Client: How does a minibinder grip a surface made largely of loops, where tyrosines and prolines lie among charged side chains and exposed backbone? My target is a DUF427 domain-containing protein from Actinomycetes.

Target sequence: MSTPDRPHLVPGPDHPIDIEPSSTRVVVTSGDATIADTTHALRLQESTYPPVYYLPPDAVNWEVLQRTDTRTYCPYKGEASYYSVHTPEGTIEDAVWTYEDPYPAVSQIARHLAFYPDRVDITAQ

Starting binder: RLLRLRAISVAELRRMFAEDRPIPYPPYPVLPDKNQPYAFADKNGEFMIMSSNGYFYRVTEADAEAIKAGKARYLSEKDGELEIEIL

Consultant: It has to cover nonpolar surface without stranding polar groups that would otherwise bond to water. All structures and binding effects here are computed estimates, which only experiments could confirm.

Client: What happens with S52T, Y55K and F56L in the binder?

Consultant: The modelled interface deteriorates. Originally, binder S52 pairs backbones with target Y73, while binder Y55 and F56 cover target P4, R6 and P7. The variant has no reliable placement. Losing both rings may matter, but the mutations cannot be separated.

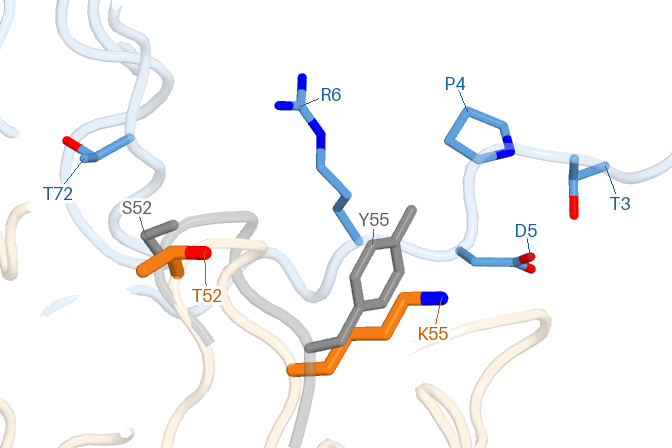
Y55K and S52T near target P4, R6 and T72, with old side chains gray, new ones orange and target residues blue. Here and below, any dashes link polar atoms that lie close in one sampled model; a bond that most other predictions lack is treated as absent in the text.

Client: And D20G with L31K?

Consultant: The pair is predicted to be neutral. Glycine removes a negative charge near target D14, while lysine gives up leucine's packing against target Y82 and Y116. The effects may cancel, or both may be small.

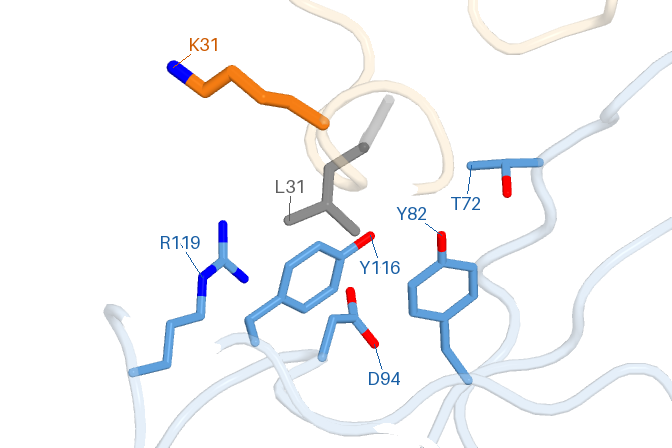
L31K near target Y82, D94 and Y116.

Client: What about D20N alone?

Consultant: It comes out about level in the prediction. The uncharged amide only grazes target D14, suggesting that the original repulsion costs little.

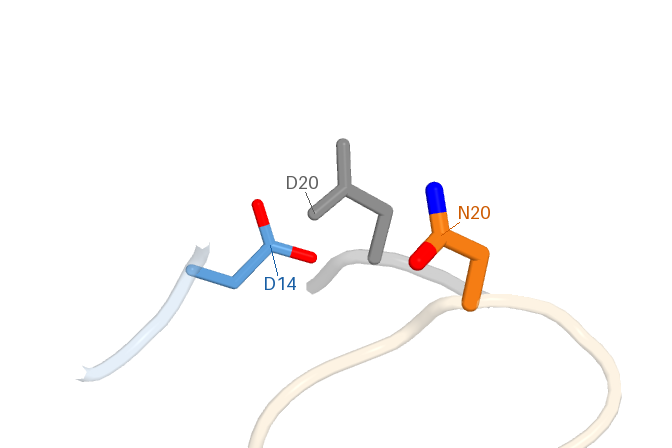
D20N beside target D14.

Client: How does G54L fare?

Consultant: It underperforms in silico. The binder's strand glycine lightly touches target P7 and Y73, and with leucine no convincing complex emerges. There may be too little room for a side chain.

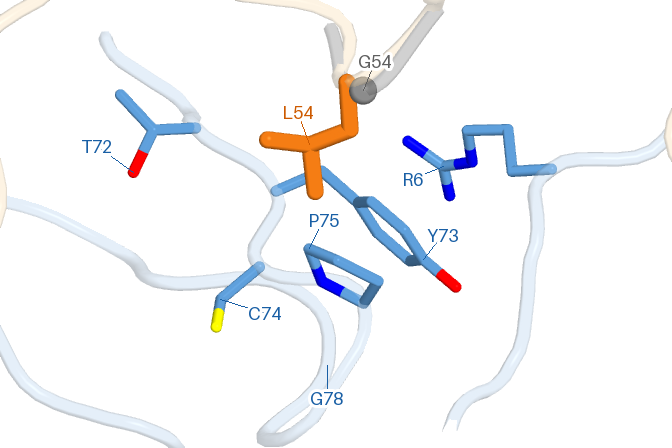
G54L overlaid on the earlier pose, near target R6, Y73 and P75.

Client: And L31K, D33E and N53E together?

Consultant: They are predicted to be deleterious, so the starting design remains the current lead. There, binder L31 meets target Y82 and Y116, binder N53 makes a backbone hydrogen bond with target R6, and binder D33 has no steady partner. The variant's placement is too uncertain to assign blame.

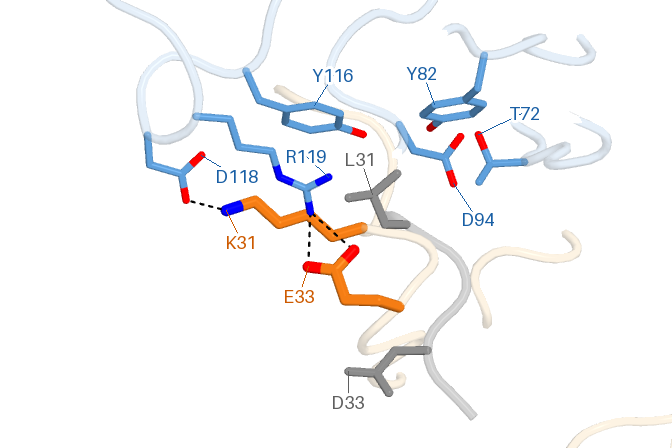
L31K and D33E near target Y82, Y116 and R119.

Client: What if Y25V joins D20G and L31K?

Consultant: The modelled interface improves, and all three carry forward. Since the other two are neutral together, Y25V appears decisive. Valine keeps the loop's backbone bond to target Y49 and extends its packing from target P75 to C74 and Y76. A compact branched group may seat the loop better, and binder I23 gains a backbone bond to target Y76. Binder K31 and D33 also form salt bridges with target D118 and R119, respectively.

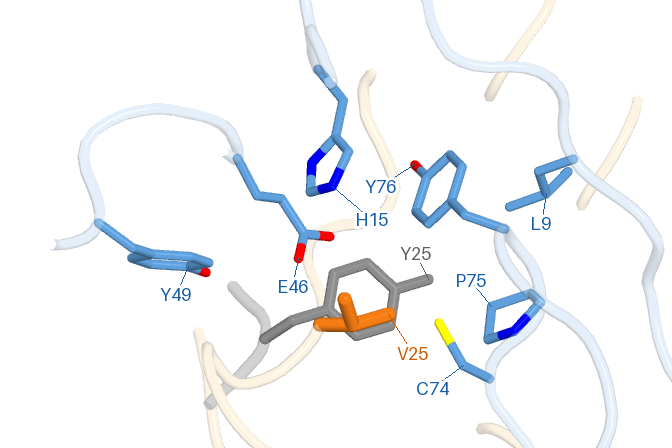
Y25V near target Y49, C74, P75 and Y76.

Client: What does P29I do on that background?

Consultant: It is expected to reduce affinity. Isoleucine keeps the backbone bond to target Y116 but trades packing on target W97 and Y116 for T72. Binder I23, Y28 and P32 also lose contacts, so proline's rigidity probably organizes the loop.

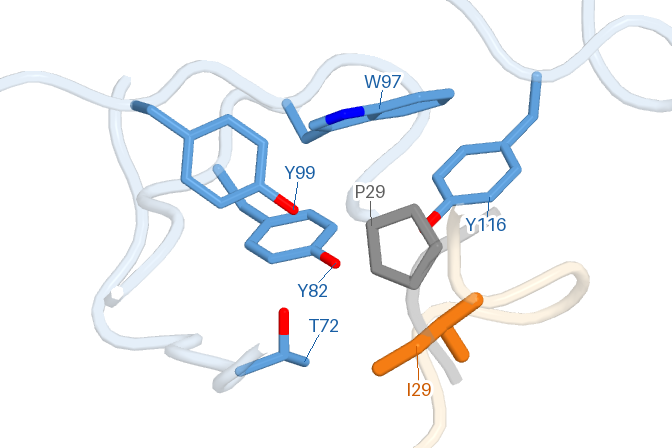
P29I near target T72, W97 and Y116.

Client: And G80E?

Consultant: It comes out behind in the prediction. Either loop residue merely brushes target P4, but binder N53 and Y55 lose hydrogen bonds to target R6 and P4, suggesting an indirect cost.

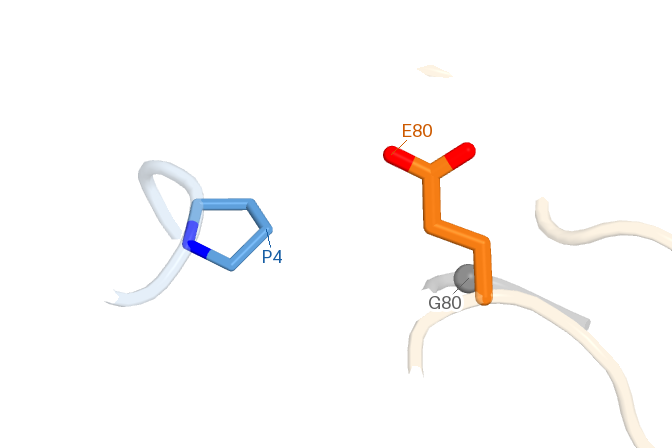
G80E beside target P4.

Client: What about F17Q, in the binder's first helix?

Consultant: It is predicted to be beneficial and joins the current lead. Phenylalanine rests against target L9 and Y76, whereas glutamine keeps the former contact and hydrogen-bonds to the latter. An amide may suit that partly polar tyrosine better. Binder R14 also gains a bond to the target H8 backbone, although binder V10 and N53 lose contacts.

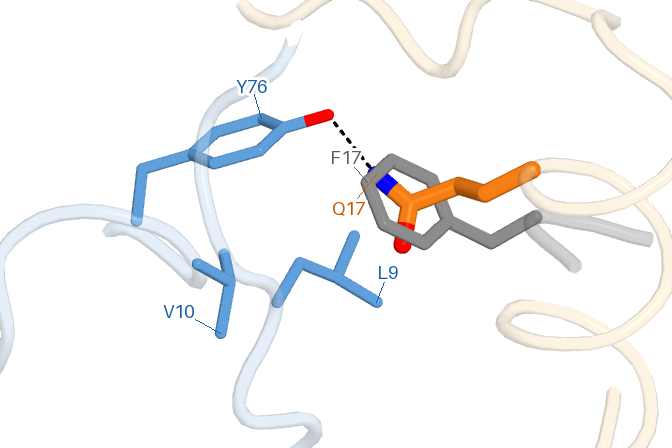
F17Q near target L9 and Y76.

Client: How do P22E and V30E fare?

Consultant: They outperform the current lead in silico, and both are kept. Where proline simply lies against target D14, binder E22 also hydrogen-bonds to target H15 and S47, both plausible donors to a carboxylate. Binder position 30 remains peripheral, while binder K31 gains a salt bridge to target D94. P22E seems the likelier contributor, though this variant does not isolate it.

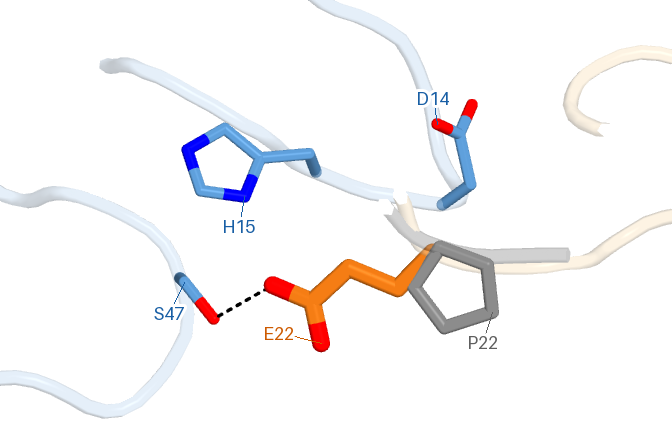
P22E near target D14, H15 and S47.

Client: And I23Y?

Consultant: The modelled interface deteriorates sharply. Tyrosine still touches target L9, but the backbone bond to target Y76 disappears, as do the bonds from binder Q17 to target Y76 and binder E22 to target H15. The larger ring probably displaces this stretch of loop.

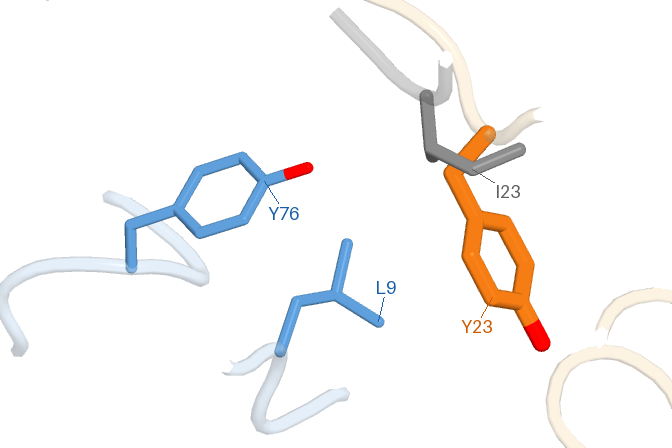
I23Y near target L9 and Y76.

Client: What about reversing a charge with E22R?

Consultant: That is expected to reduce affinity. Arginine stays against target D14 but loses the bonds to target H15 and S47. Those apparently matter more than offering the aspartate an opposite charge.

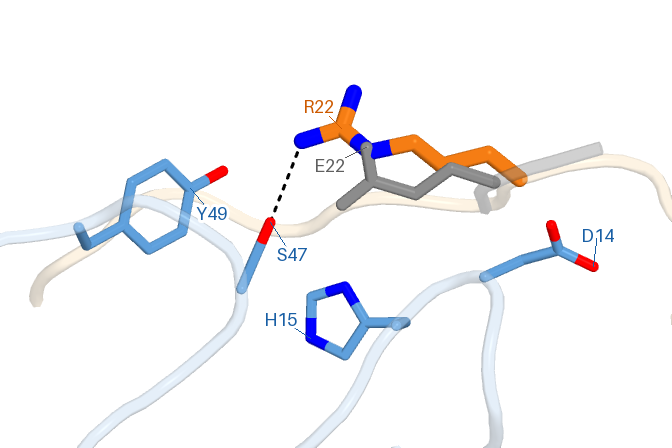
E22R near target D14, H15 and S47.

Client: How does S52Y compare?

Consultant: It underperforms in silico. The loop serine now only skims target Y73, whereas tyrosine hydrogen-bonds to the backbone of target R71. The contacts do not explain this result.

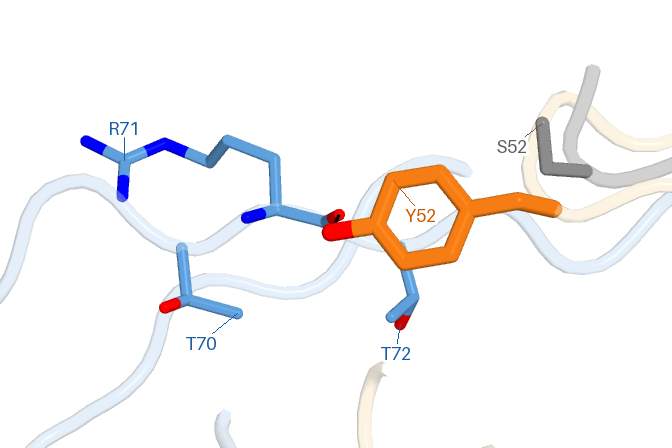
S52Y near target T70, R71 and T72.

Client: And R21Q, E30D and F56V?

Consultant: Together they are predicted to be neutral, and they are not kept. Binder positions 21 and 30 hardly engage the target either way. Valine loses phenylalanine's packing on target L9 and P75, and binder Y55 loses a hydrogen bond, but binder P29 regains packing on target Y116, perhaps compensating.

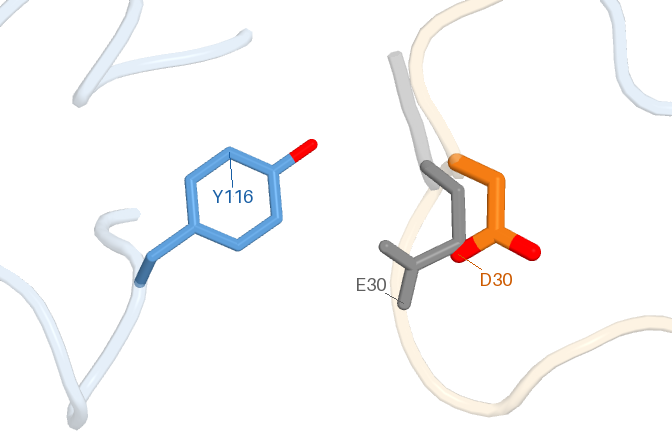
E30D near target Y116.

Client: What does E22S do?

Consultant: It comes out behind in the prediction. Serine bonds to the backbone of target D14 but seems too short to reach glutamate's partners, target H15 and S47.

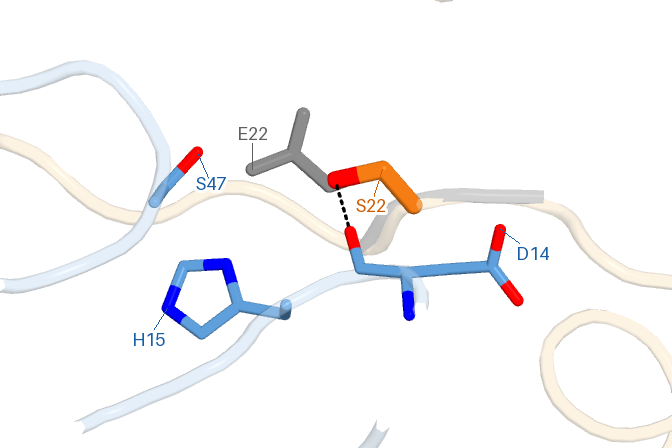
E22S near target D14, H15 and S47.

Client: And E22S combined with L13H and Q17N?

Consultant: That is predicted to be strongly deleterious, leaving no dependable binding geometry. In the current lead, binder L13 covers target L9, while binder Q17 and E22 supply hydrogen bonds. Shortening both polar side chains while replacing a hydrophobic one may remove too much support at once.

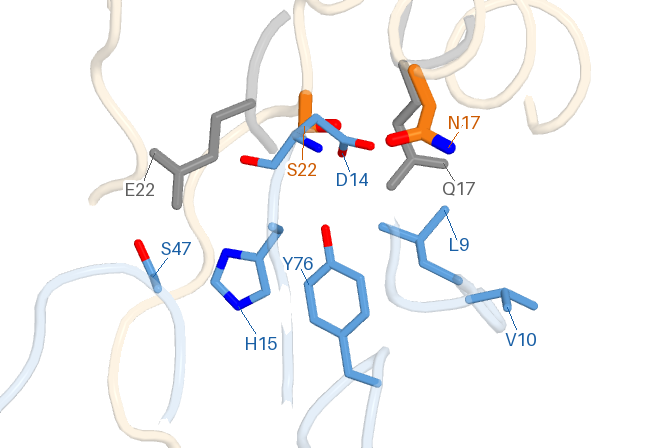
E22S and Q17N overlaid on the earlier pose, near target H15, S47 and Y76.

Client: What about V25A?

Consultant: It is expected to reduce affinity greatly. Alanine retains the backbone bond to target Y49 and touches target P75 and Y76, but no longer reaches C74. The salt bridge to target D94 also goes. Taken with the tyrosine comparison, this suggests a space suited to valine's size.

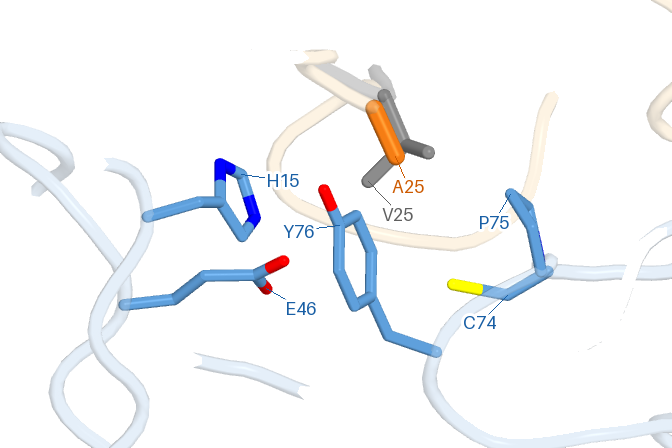
V25A near target C74, P75 and Y76.

Client: How do Q17Y, G54V and Y55W fare?

Consultant: They come out far behind in the prediction, with no trustworthy placement. The mutations enlarge binder Q17, which bonds to target Y76, binder G54, close to target Y73, and binder Y55, which covers target P4, R6 and P7. Crowding is plausible, but no single culprit is identifiable.

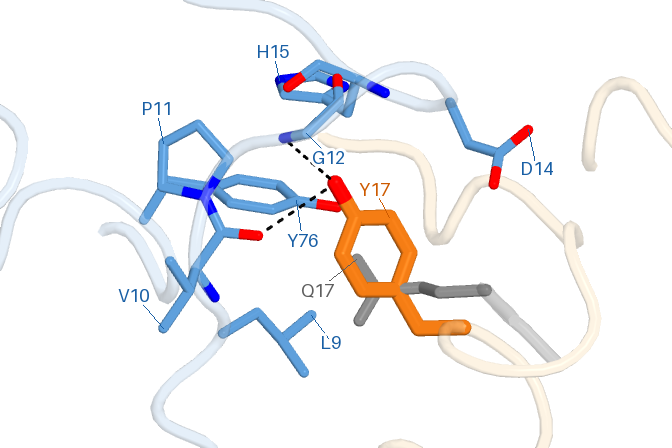
Q17Y near target L9, H15 and Y76.

Client: And S52D?

Consultant: The modelled interface is essentially unchanged. Aspartate, like serine, only skims target Y73, and the salt bridge from binder K31 to target D94 vanishes without evident cost. The current lead stays.

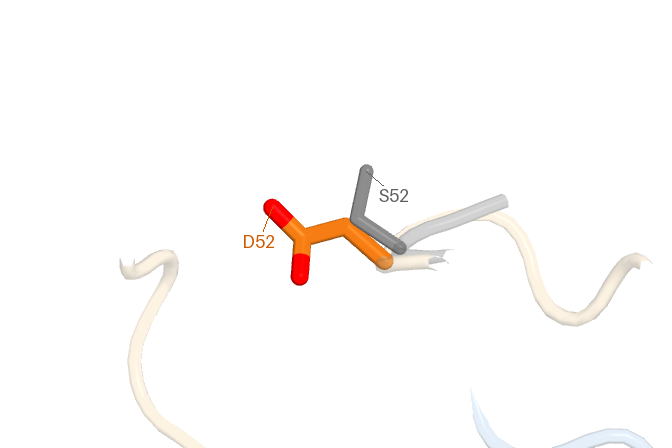
S52D, with no target residue close enough to be drawn.

Client: Which design is best overall?

Consultant: The one carrying F17Q, D20G, P22E, Y25V, V30E and L31K, which far outperforms the start in silico and has a confidently predicted interface.

Its sequence: RLLRLRAISVAELRRMQAEGREIPVPPYPEKPDKNQPYAFADKNGEFMIMSSNGYFYRVTEADAEAIKAGKARYLSEKDGELEIEIL

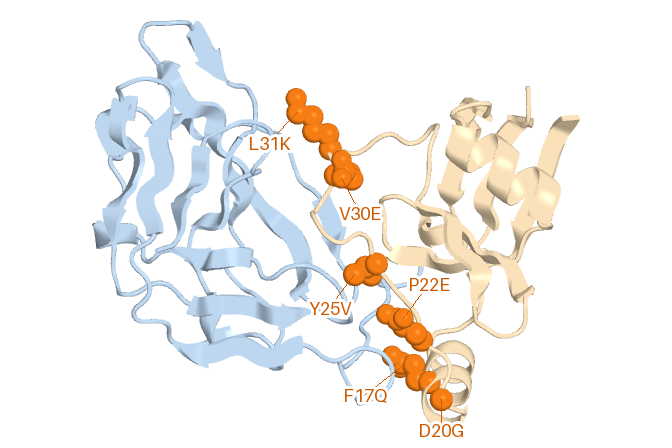
The final complex, with the target pale blue, the binder pale orange and side chains that differ from the start as orange spheres.

Client: So what does this target want from a binder?

Consultant: The predictions favor a closely fitted loop. It has valine at binder position 25 against target C74, P75 and Y76, isoleucine at 23 with its backbone bond to target Y76, and proline at 29 beside binder Y28, both against target W97. Polar side chains need the right reach: binder Q17 for target Y76, and binder E22 for target H15 and S47. Binder L13 and Y55 cover the target's N-terminal segment, though neither is varied alone.

The predictions disfavor extra bulk at binder positions 23 and 54, alanine or tyrosine at 25, tyrosine at 52 and glutamate at 80. Removing the charge at binder position 20 or adding one at 52 changes little, so fit and hydrogen-bond geometry appear to count for more here than simple charge matching.